# Side-chain changes in a minibinder against a Streptomyces acyl carrier protein

An exposed leucine, lying close to several acidic side chains, distinguished the site on the target, an acyl carrier protein from Streptomyces. The starting design, a 93-residue minibinder, faced this surface with its first and third helices. All structures and outcomes described here were computed from models of the interface, and none was measured.

Target sequence: MKSEQSVHQALVALLDRTVEDLAPADIEWDSDLKDDLDIDSLARLEVIAAIEEHWSIKVPEEDAEELHTVRQTVDYIIEATNTPA

Starting binder: SSEEERKRRRQEKMRPIRRILLKALDKDGPFSPEDLYEQLEREIRKFKSREDRLSLRRVLEYFIKWLEKEGTKIAEEIAKVLRELIKKFFESQ

Computed backbone of the complex, before any changes:
Amino acid sequence: MKSEQSVHQALVALLDRTVEDLAPADIEWDSDLKDDLDIDSLARLEVIAAIEEHWSIKVPEEDAEELHTVRQTVDYIIEATNTPA
Amino acid sequence: SSEEERKRRRQEKMRPIRRILLKALDKDGPFSPEDLYEQLEREIRKFKSREDRLSLRRVLEYFIKWLEKEGTKIAEEIAKVLRELIKKFFESQ
Repeated sequence: MKSEQSVHQALVALLDRTVEDLAPADIEWDSDLKDDLDIDSLARLEVIAAIEEHWSIKVPEEDAEELHTVRQTVDYIIEATNTPA
Repeated sequence: SSEEERKRRRQEKMRPIRRILLKALDKDGPFSPEDLYEQLEREIRKFKSREDRLSLRRVLEYFIKWLEKEGTKIAEEIAKVLRELIKKFFESQ
């Protein structure tokens, strides 16, 4: 089982790699990926692909569209790794 | 770690590709599929390892799906260029 802390750390590193000029300290649990972190539409798809690769999961488009905050994304990853499709 | 550094370098190679695509979508002037193809081809050639190329193909397929959902003529033309590039680099014999 993946701990909340380990998933959060990995997601922050992934976001830092994807978004130029994003400081890890500015990535908060309630940060909105689009509005607070400036993740554009193509970068979002790159983030989703990276999540799928890192955790070996699939994120259907309808699920990806509901991932607005860091917290929502961490919660999704934890649930998806416990119930692989 | 070396895996994290490899992923960072891969994502740095993705940034020019994403920038080229966003610029093409935002352009007010005439669209040149040939110019777009050549720009993207040069960047795609930078992905050399098998792992980087598979990751790139997956990301490009997500971009195509998103572009086709947008439904604009320019987005469809960009998607066609991406499909040609996938055929050249990932379906070649």

A script made each mutant from the current lead, the best design up to that point.

1. The first mutant, R8K+R15T, altered helix 1. Binder Arg8 had paired with target Asp16 and rested against Arg17, while binder Arg15 had hydrogen-bonded to the Arg17 backbone and touched target Glu20. The mutant was predicted to be strongly affinity-lowering and was discarded. No reliable bound structure emerged. Threonine was probably too short to replace Arg15, although the two mutations were not separated.

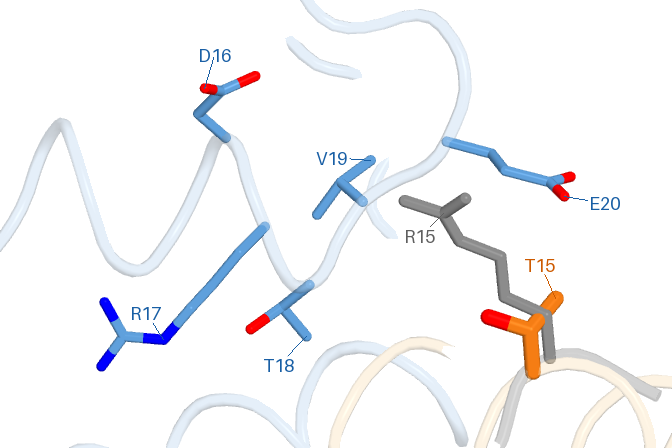
R15T beside target residues Asp16 to Glu20, with the old side chain in gray, the new one in orange and the target's residues in blue. Here and below, any dashes link polar atoms that lie close in one sampled model; a bond that most other predictions lack is treated as absent in the text.

2. L22I exchanged a helix 1 leucine, which lay against target Leu42, for its isomer. Modelled binding moved sharply downward, and the starting design remained the current lead. The binder could not be placed with confidence. Branching next to the backbone may have disturbed the helix or its fit against Leu42, but the contacts did not explain so large an effect.

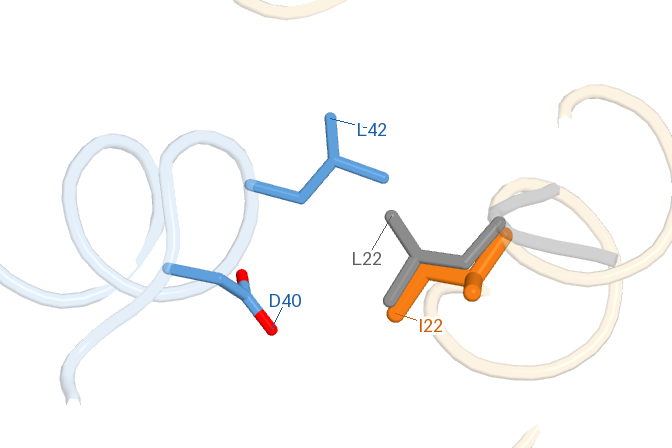
L22I near target Asp40 and Leu42.

3. F63Y+W66F changed two aromatic residues of helix 3. Both had covered target Leu42 and Leu45, and binder Trp66 had also met target Ser41. This form was predicted to grip the target more tightly and became the current lead. The new rings kept those contacts, and Tyr63 additionally touched and hydrogen-bonded to target Glu46. A hydroxyl plausibly suited the acidic edge of the leucine patch, though the smaller ring at position 66 could equally have contributed.

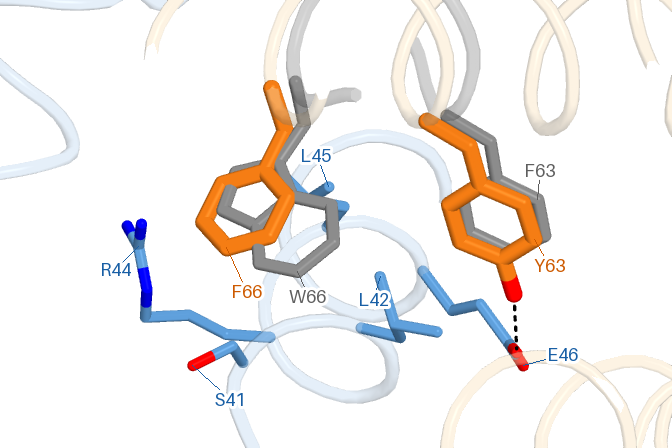
F63Y+W66F with target Ser41, Leu42, Arg44, Leu45 and Glu46.

4. R10Y+Y63P replaced binder Arg10, the salt-bridge partner of target Glu53, and the new tyrosine lying over target Leu42, Leu45 and Glu46. Versus the current lead, this was predicted to be much the weaker binder, and it was dropped. The model gave no dependable complex. Proline lacks a backbone amide hydrogen and probably distorted helix 3, while the loss of charge at position 10 may have added to the cost.

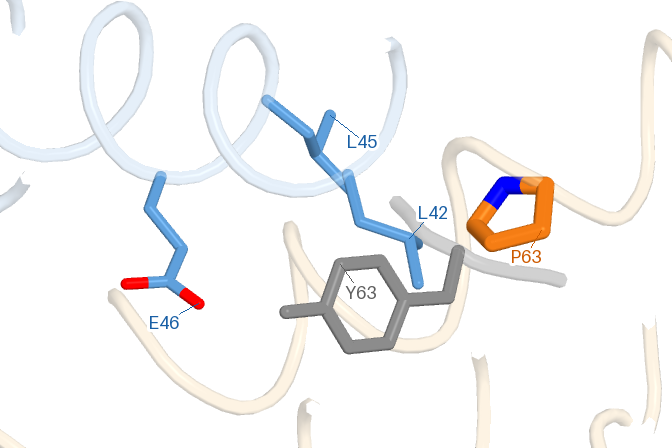
Y63P opposite target Leu42, Leu45 and Glu46.

5. In E4W+F66M, the mutations fell on binder Glu4, which only grazed target Arg17 from the start of helix 1, and Phe66, which sat on target Ser41, Leu42 and Leu45. Computed binding deteriorated greatly, so neither was kept. No convincing binding mode remained. A flexible methionine may have covered the leucines less well than a rigid ring, but an effect of the bulky tryptophan could not be excluded.

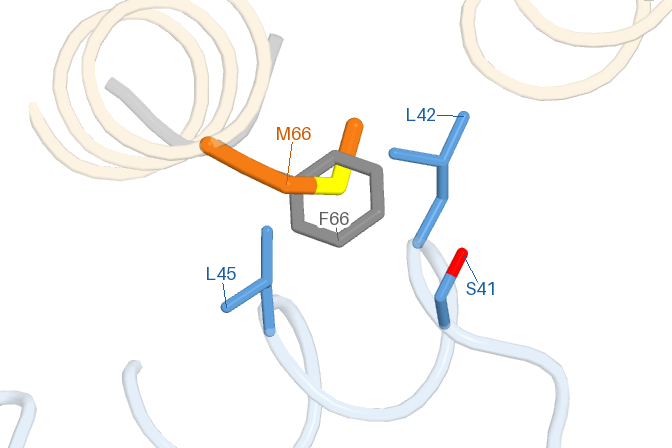
F66M beside target Ser41, Leu42 and Leu45.

6. R10N put a short, neutral amide in place of the helix 1 arginine that paired with target Glu53. The prediction was affinity-reducing, and the current lead stood. Asn10 made no lasting target contact. Elsewhere, binder Gln11 gained a hydrogen bond to target Arg17, but binder Arg18 and Tyr63 ceased to pack against target Glu46, and the tyrosine lost its hydrogen bond. The length and charge of Arg10 therefore seemed to help seat the wider interface.

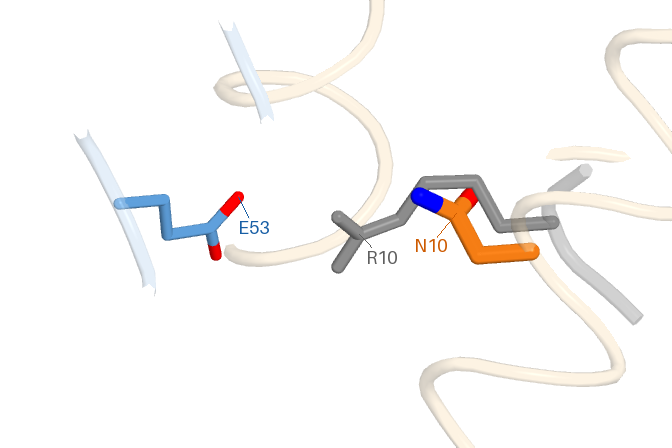
R10N and target Glu53.

7. E4Y+L22K revisited binder Glu4, at the fringe of target Arg17, and Leu22, which in the current lead touched target Asp40 and Leu42. The mutant was modelled as affinity-preserving and was not adopted. Tyr4 leaned on target Ala13, and Lys22 formed a salt bridge with Asp40 as binder Arg18 lost its own bridge to that residue. The aspartate had apparently traded one positive partner for another, with little net benefit.

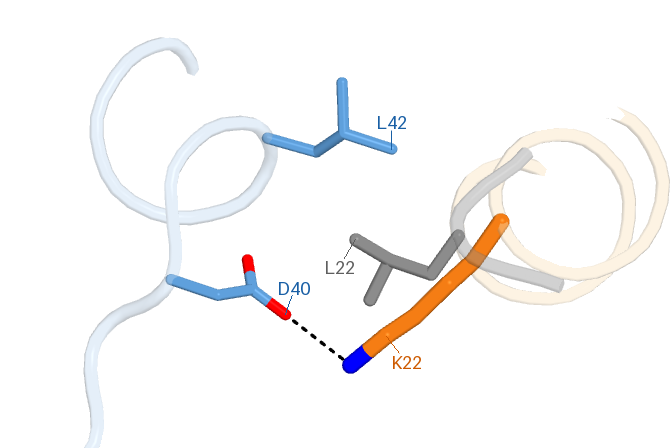
L22K alongside target Asp40 and Leu42.

8. Y63F+K69Y altered helix 3, where binder Tyr63 covered the target's leucine pair and bonded to Glu46, and binder Lys69 bridged target Glu61 and Glu65. Per the model, binding fell far below that of the current lead, which was retained. No trustworthy pose was found. Since the starting design had accommodated Phe63, suspicion fell mainly on removing a positive charge beside the glutamates, although K69Y was never tested alone.

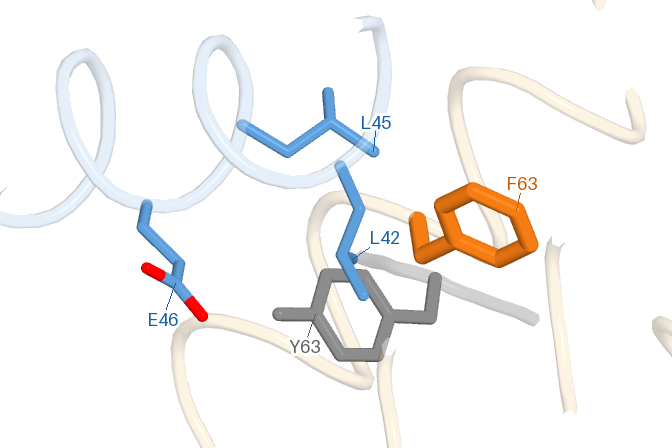
Y63F facing target Leu42, Leu45 and Glu46.

9. R8P+R10H substituted two helix 1 arginines, the first engaged with target Asp16 and Arg17 and the second with target Glu53. This form was expected to hold the target far less tightly and was set aside. Pro8 had no persistent partner, His10 scarcely reached Glu53, and binder Arg9 now pressed against the like-charged target Arg17. Lost salt bridges, charge repulsion and a proline within the helix could all have contributed.

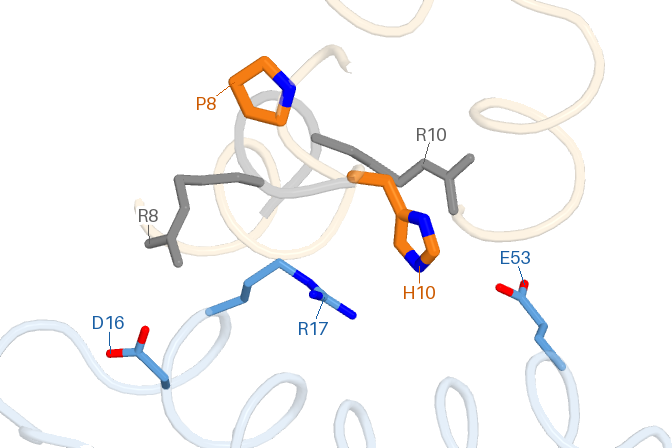
R8P+R10H with target Asp16, Arg17 and Glu53.

10. F31M+K88E changed binder Phe31 in a loop and Lys88 in helix 4, neither of which consistently touched the target. The mutant was predicted to be about as good a binder as the current lead, which stayed in place. The new side chains also made no stable target contact, so these positions presumably lay too far from the interface to matter much.

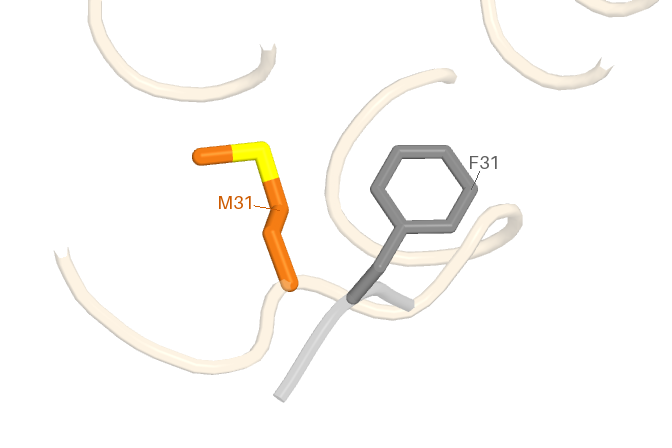
F31M, with the old binder laid onto the new pose and no target residue near enough to be drawn.

11. R18L replaced a helix 1 arginine that hydrogen-bonded to the backbone of target Thr18, formed salt bridges with Asp40 and Glu46, and lay along Leu42, Ala43 and Glu46. Predicted binding deteriorated severely, and the mutation was rejected. The complex could no longer be modelled reliably. Leucine offered hydrocarbon surface but neither charge nor side-chain hydrogen bonds, which suggested that this acidic part of the target needed the arginine's long reach and polar tip.

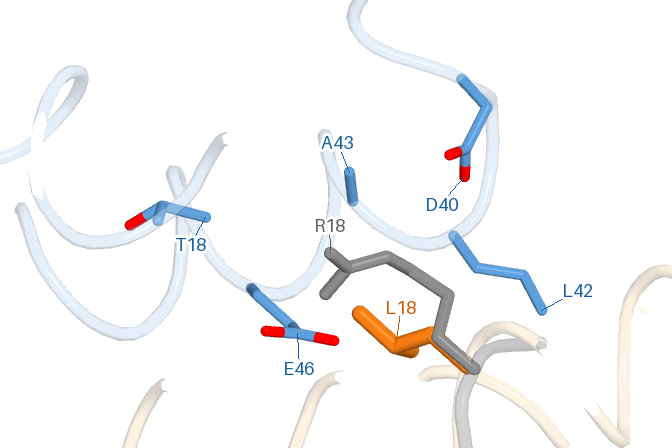
R18L laid onto the earlier design's pose, among target Thr18, Asp40, Leu42, Ala43 and Glu46.

12. R18N+L22V changed the same arginine together with binder Leu22, its neighbour over target Asp40 and Leu42. The computation classed the pair as affinity-reducing, and it was not carried forward. Asn18 only brushed target Asp40, Leu42, Ala43 and Glu46, and Val22 hardly met Asp40 or Leu42. Both side chains were probably too short to span the gap. The contacts did not reveal why this mutant suffered less than either R18L or L22I.

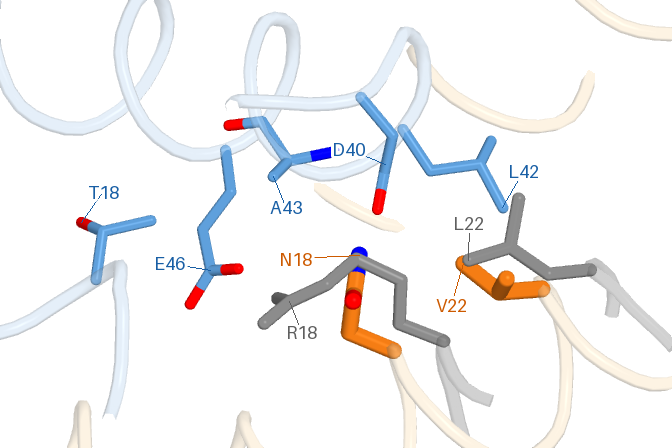
R18N+L22V near target Thr18, Asp40, Leu42, Ala43 and Glu46.

13. R15E+R58Q involved both contact helices. Binder Arg15 had met the backbone of target Arg17 and touched Glu20, while binder Arg58 had paired with target Glu52. The mutant was computed to be markedly affinity-lowering, leaving the current lead unchanged. Its placement on the target was uncertain. Glutamate could not donate the hydrogen bond and may have been repelled by Glu20, while glutamine could not form a salt bridge with Glu52.

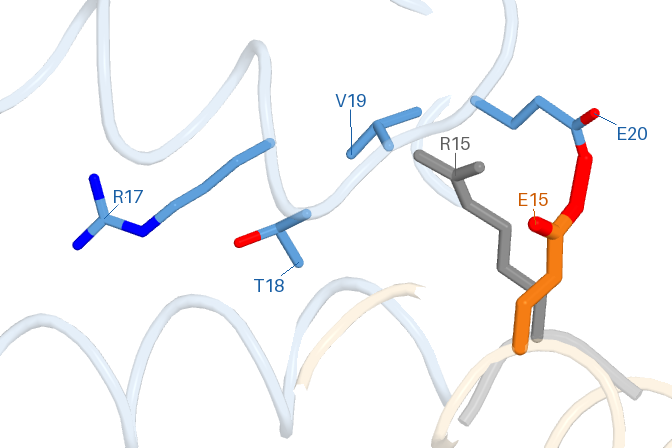
R15E next to target Arg17, Thr18, Val19 and Glu20.

14. S55H enlarged a helix 3 serine that had made no regular contact with the target. Modelled binding moved steeply upward, and this mutant became the current lead. His55 settled on target Ala49 and Ala50, and binder Gln11 acquired a hydrogen bond to target Glu46. Alanines leave room above a helix surface, and the imidazole ring probably filled space that serine could not reach.

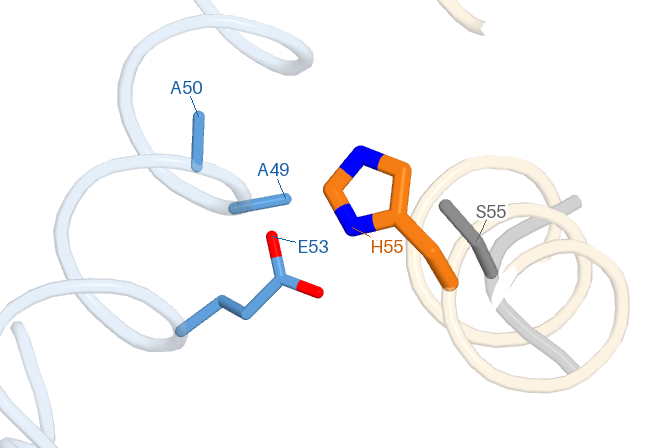
S55H with target Ala49, Ala50 and Glu53.

15. K7L+Q11A changed two helix 1 residues resting on target Arg17. Binder Lys7 had held its positive charge close to that arginine, and Gln11 had also bonded to target Glu46. This form was predicted to grip more tightly and took over as the current lead. Leu7 and Ala11 both stayed against Arg17. Binder Val59 now touched Glu46, whereas binder Arg18 and Tyr63 lost their packing there, and Tyr63 its hydrogen bond. Relief of charge repulsion was a plausible cause, although neither mutation was isolated.

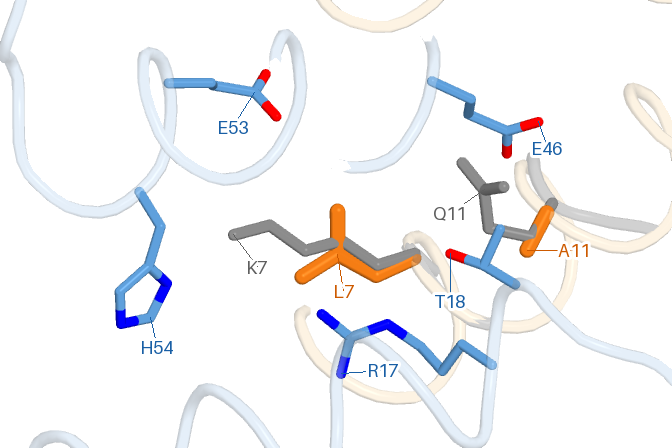
K7L+Q11A with target Arg17, Thr18, Glu46, Glu53 and His54.

16. L21V+H55F altered binder Leu21, which met target Leu42 from helix 1, and His55, which covered target Ala49 and Ala50. Versus the current lead, the model suggested a roughly equal binder, and the mutations were not retained. Val21 still reached Leu42, while Phe55 covered both alanines and extended to target Glu46. A ring's bulk thus seemed more relevant at position 55 than its polarity, unless the two changes had offset each other.

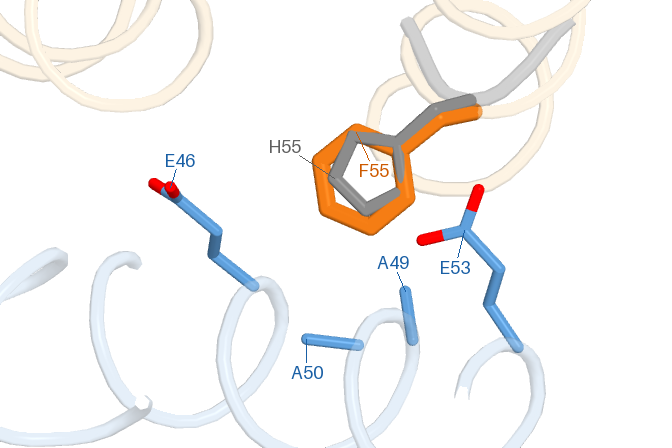
H55F opposite target Glu46, Ala49, Ala50 and Glu53.

17. M14I+L22K replaced the helix 1 residues Met14 and Leu22, which lay against target Glu46 and Leu42, respectively. Computed binding remained comparable, and the current lead was kept. Ile14 preserved the Glu46 contact, and Lys22 rested on target Asp40 in a salt bridge. However, binder Leu21 parted from Leu42 and binder Val59 from Glu46, so lost packing may have balanced the new charge pair.

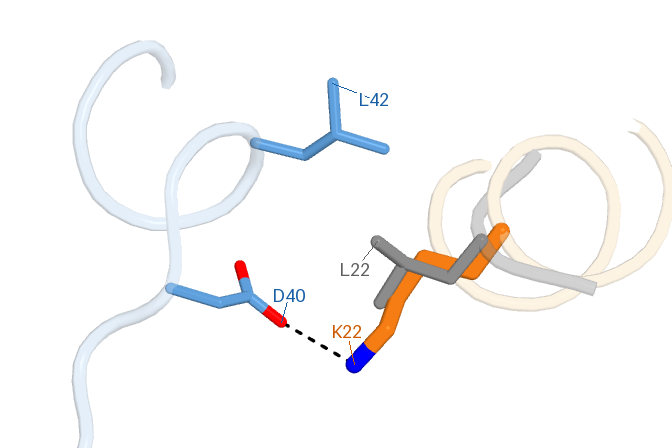
L22K shown with target Asp40 and Leu42.

The best design overall was mutant 15, which carried K7L+Q11A+S55H+F63Y+W66F. Its interface was modelled with confidence, and it was predicted to bind far better than the starting design.

Final binder: SSEEERLRRRAEKMRPIRRILLKALDKDGPFSPEDLYEQLEREIRKFKSREDRLHLRRVLEYYIKFLEKEGTKIAEEIAKVLRELIKKFFESQ

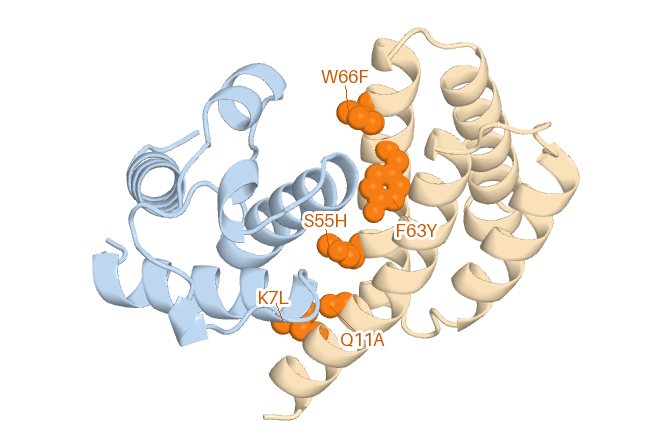
The whole final complex, with the target in pale blue, the binder in pale orange and the side chains that differ from the start as orange spheres.

The predictions favored a binder that covered the target's nonpolar surface with rings from helix 3. Binder Tyr63 and Phe66 lay over target Leu42 and Leu45, and the unmutated binder Tyr62 extended this cover to target Ile48 and Ala49. A ring at binder position 55, above target Ala49 and Ala50, gave the clearest single gain, with histidine retained and phenylalanine apparently tolerated. Beside target Arg17, the nonpolar binder pair Leu7 and Ala11 was preferred, even at the expense of hydrogen bonds to target Glu46. Binder position 22 accepted leucine against target Leu42 or lysine against Asp40, and positions 14 and 21 appeared to tolerate conservative hydrophobic replacements.

Around this core, the predictions favored long, positive side chains facing the target's acids. The evidence was most direct for binder Arg18 at target Glu46 and binder Arg10 at target Glu53. Paired mutations also argued for keeping binder Arg15 at the backbone of target Arg17, Arg58 at target Glu52, and Lys69 at target Glu61 and Glu65. The models disfavored mutants that shortened, neutralized or reversed the charge of these residues, placed proline in a contact helix, or put a β-branched side chain at binder position 22.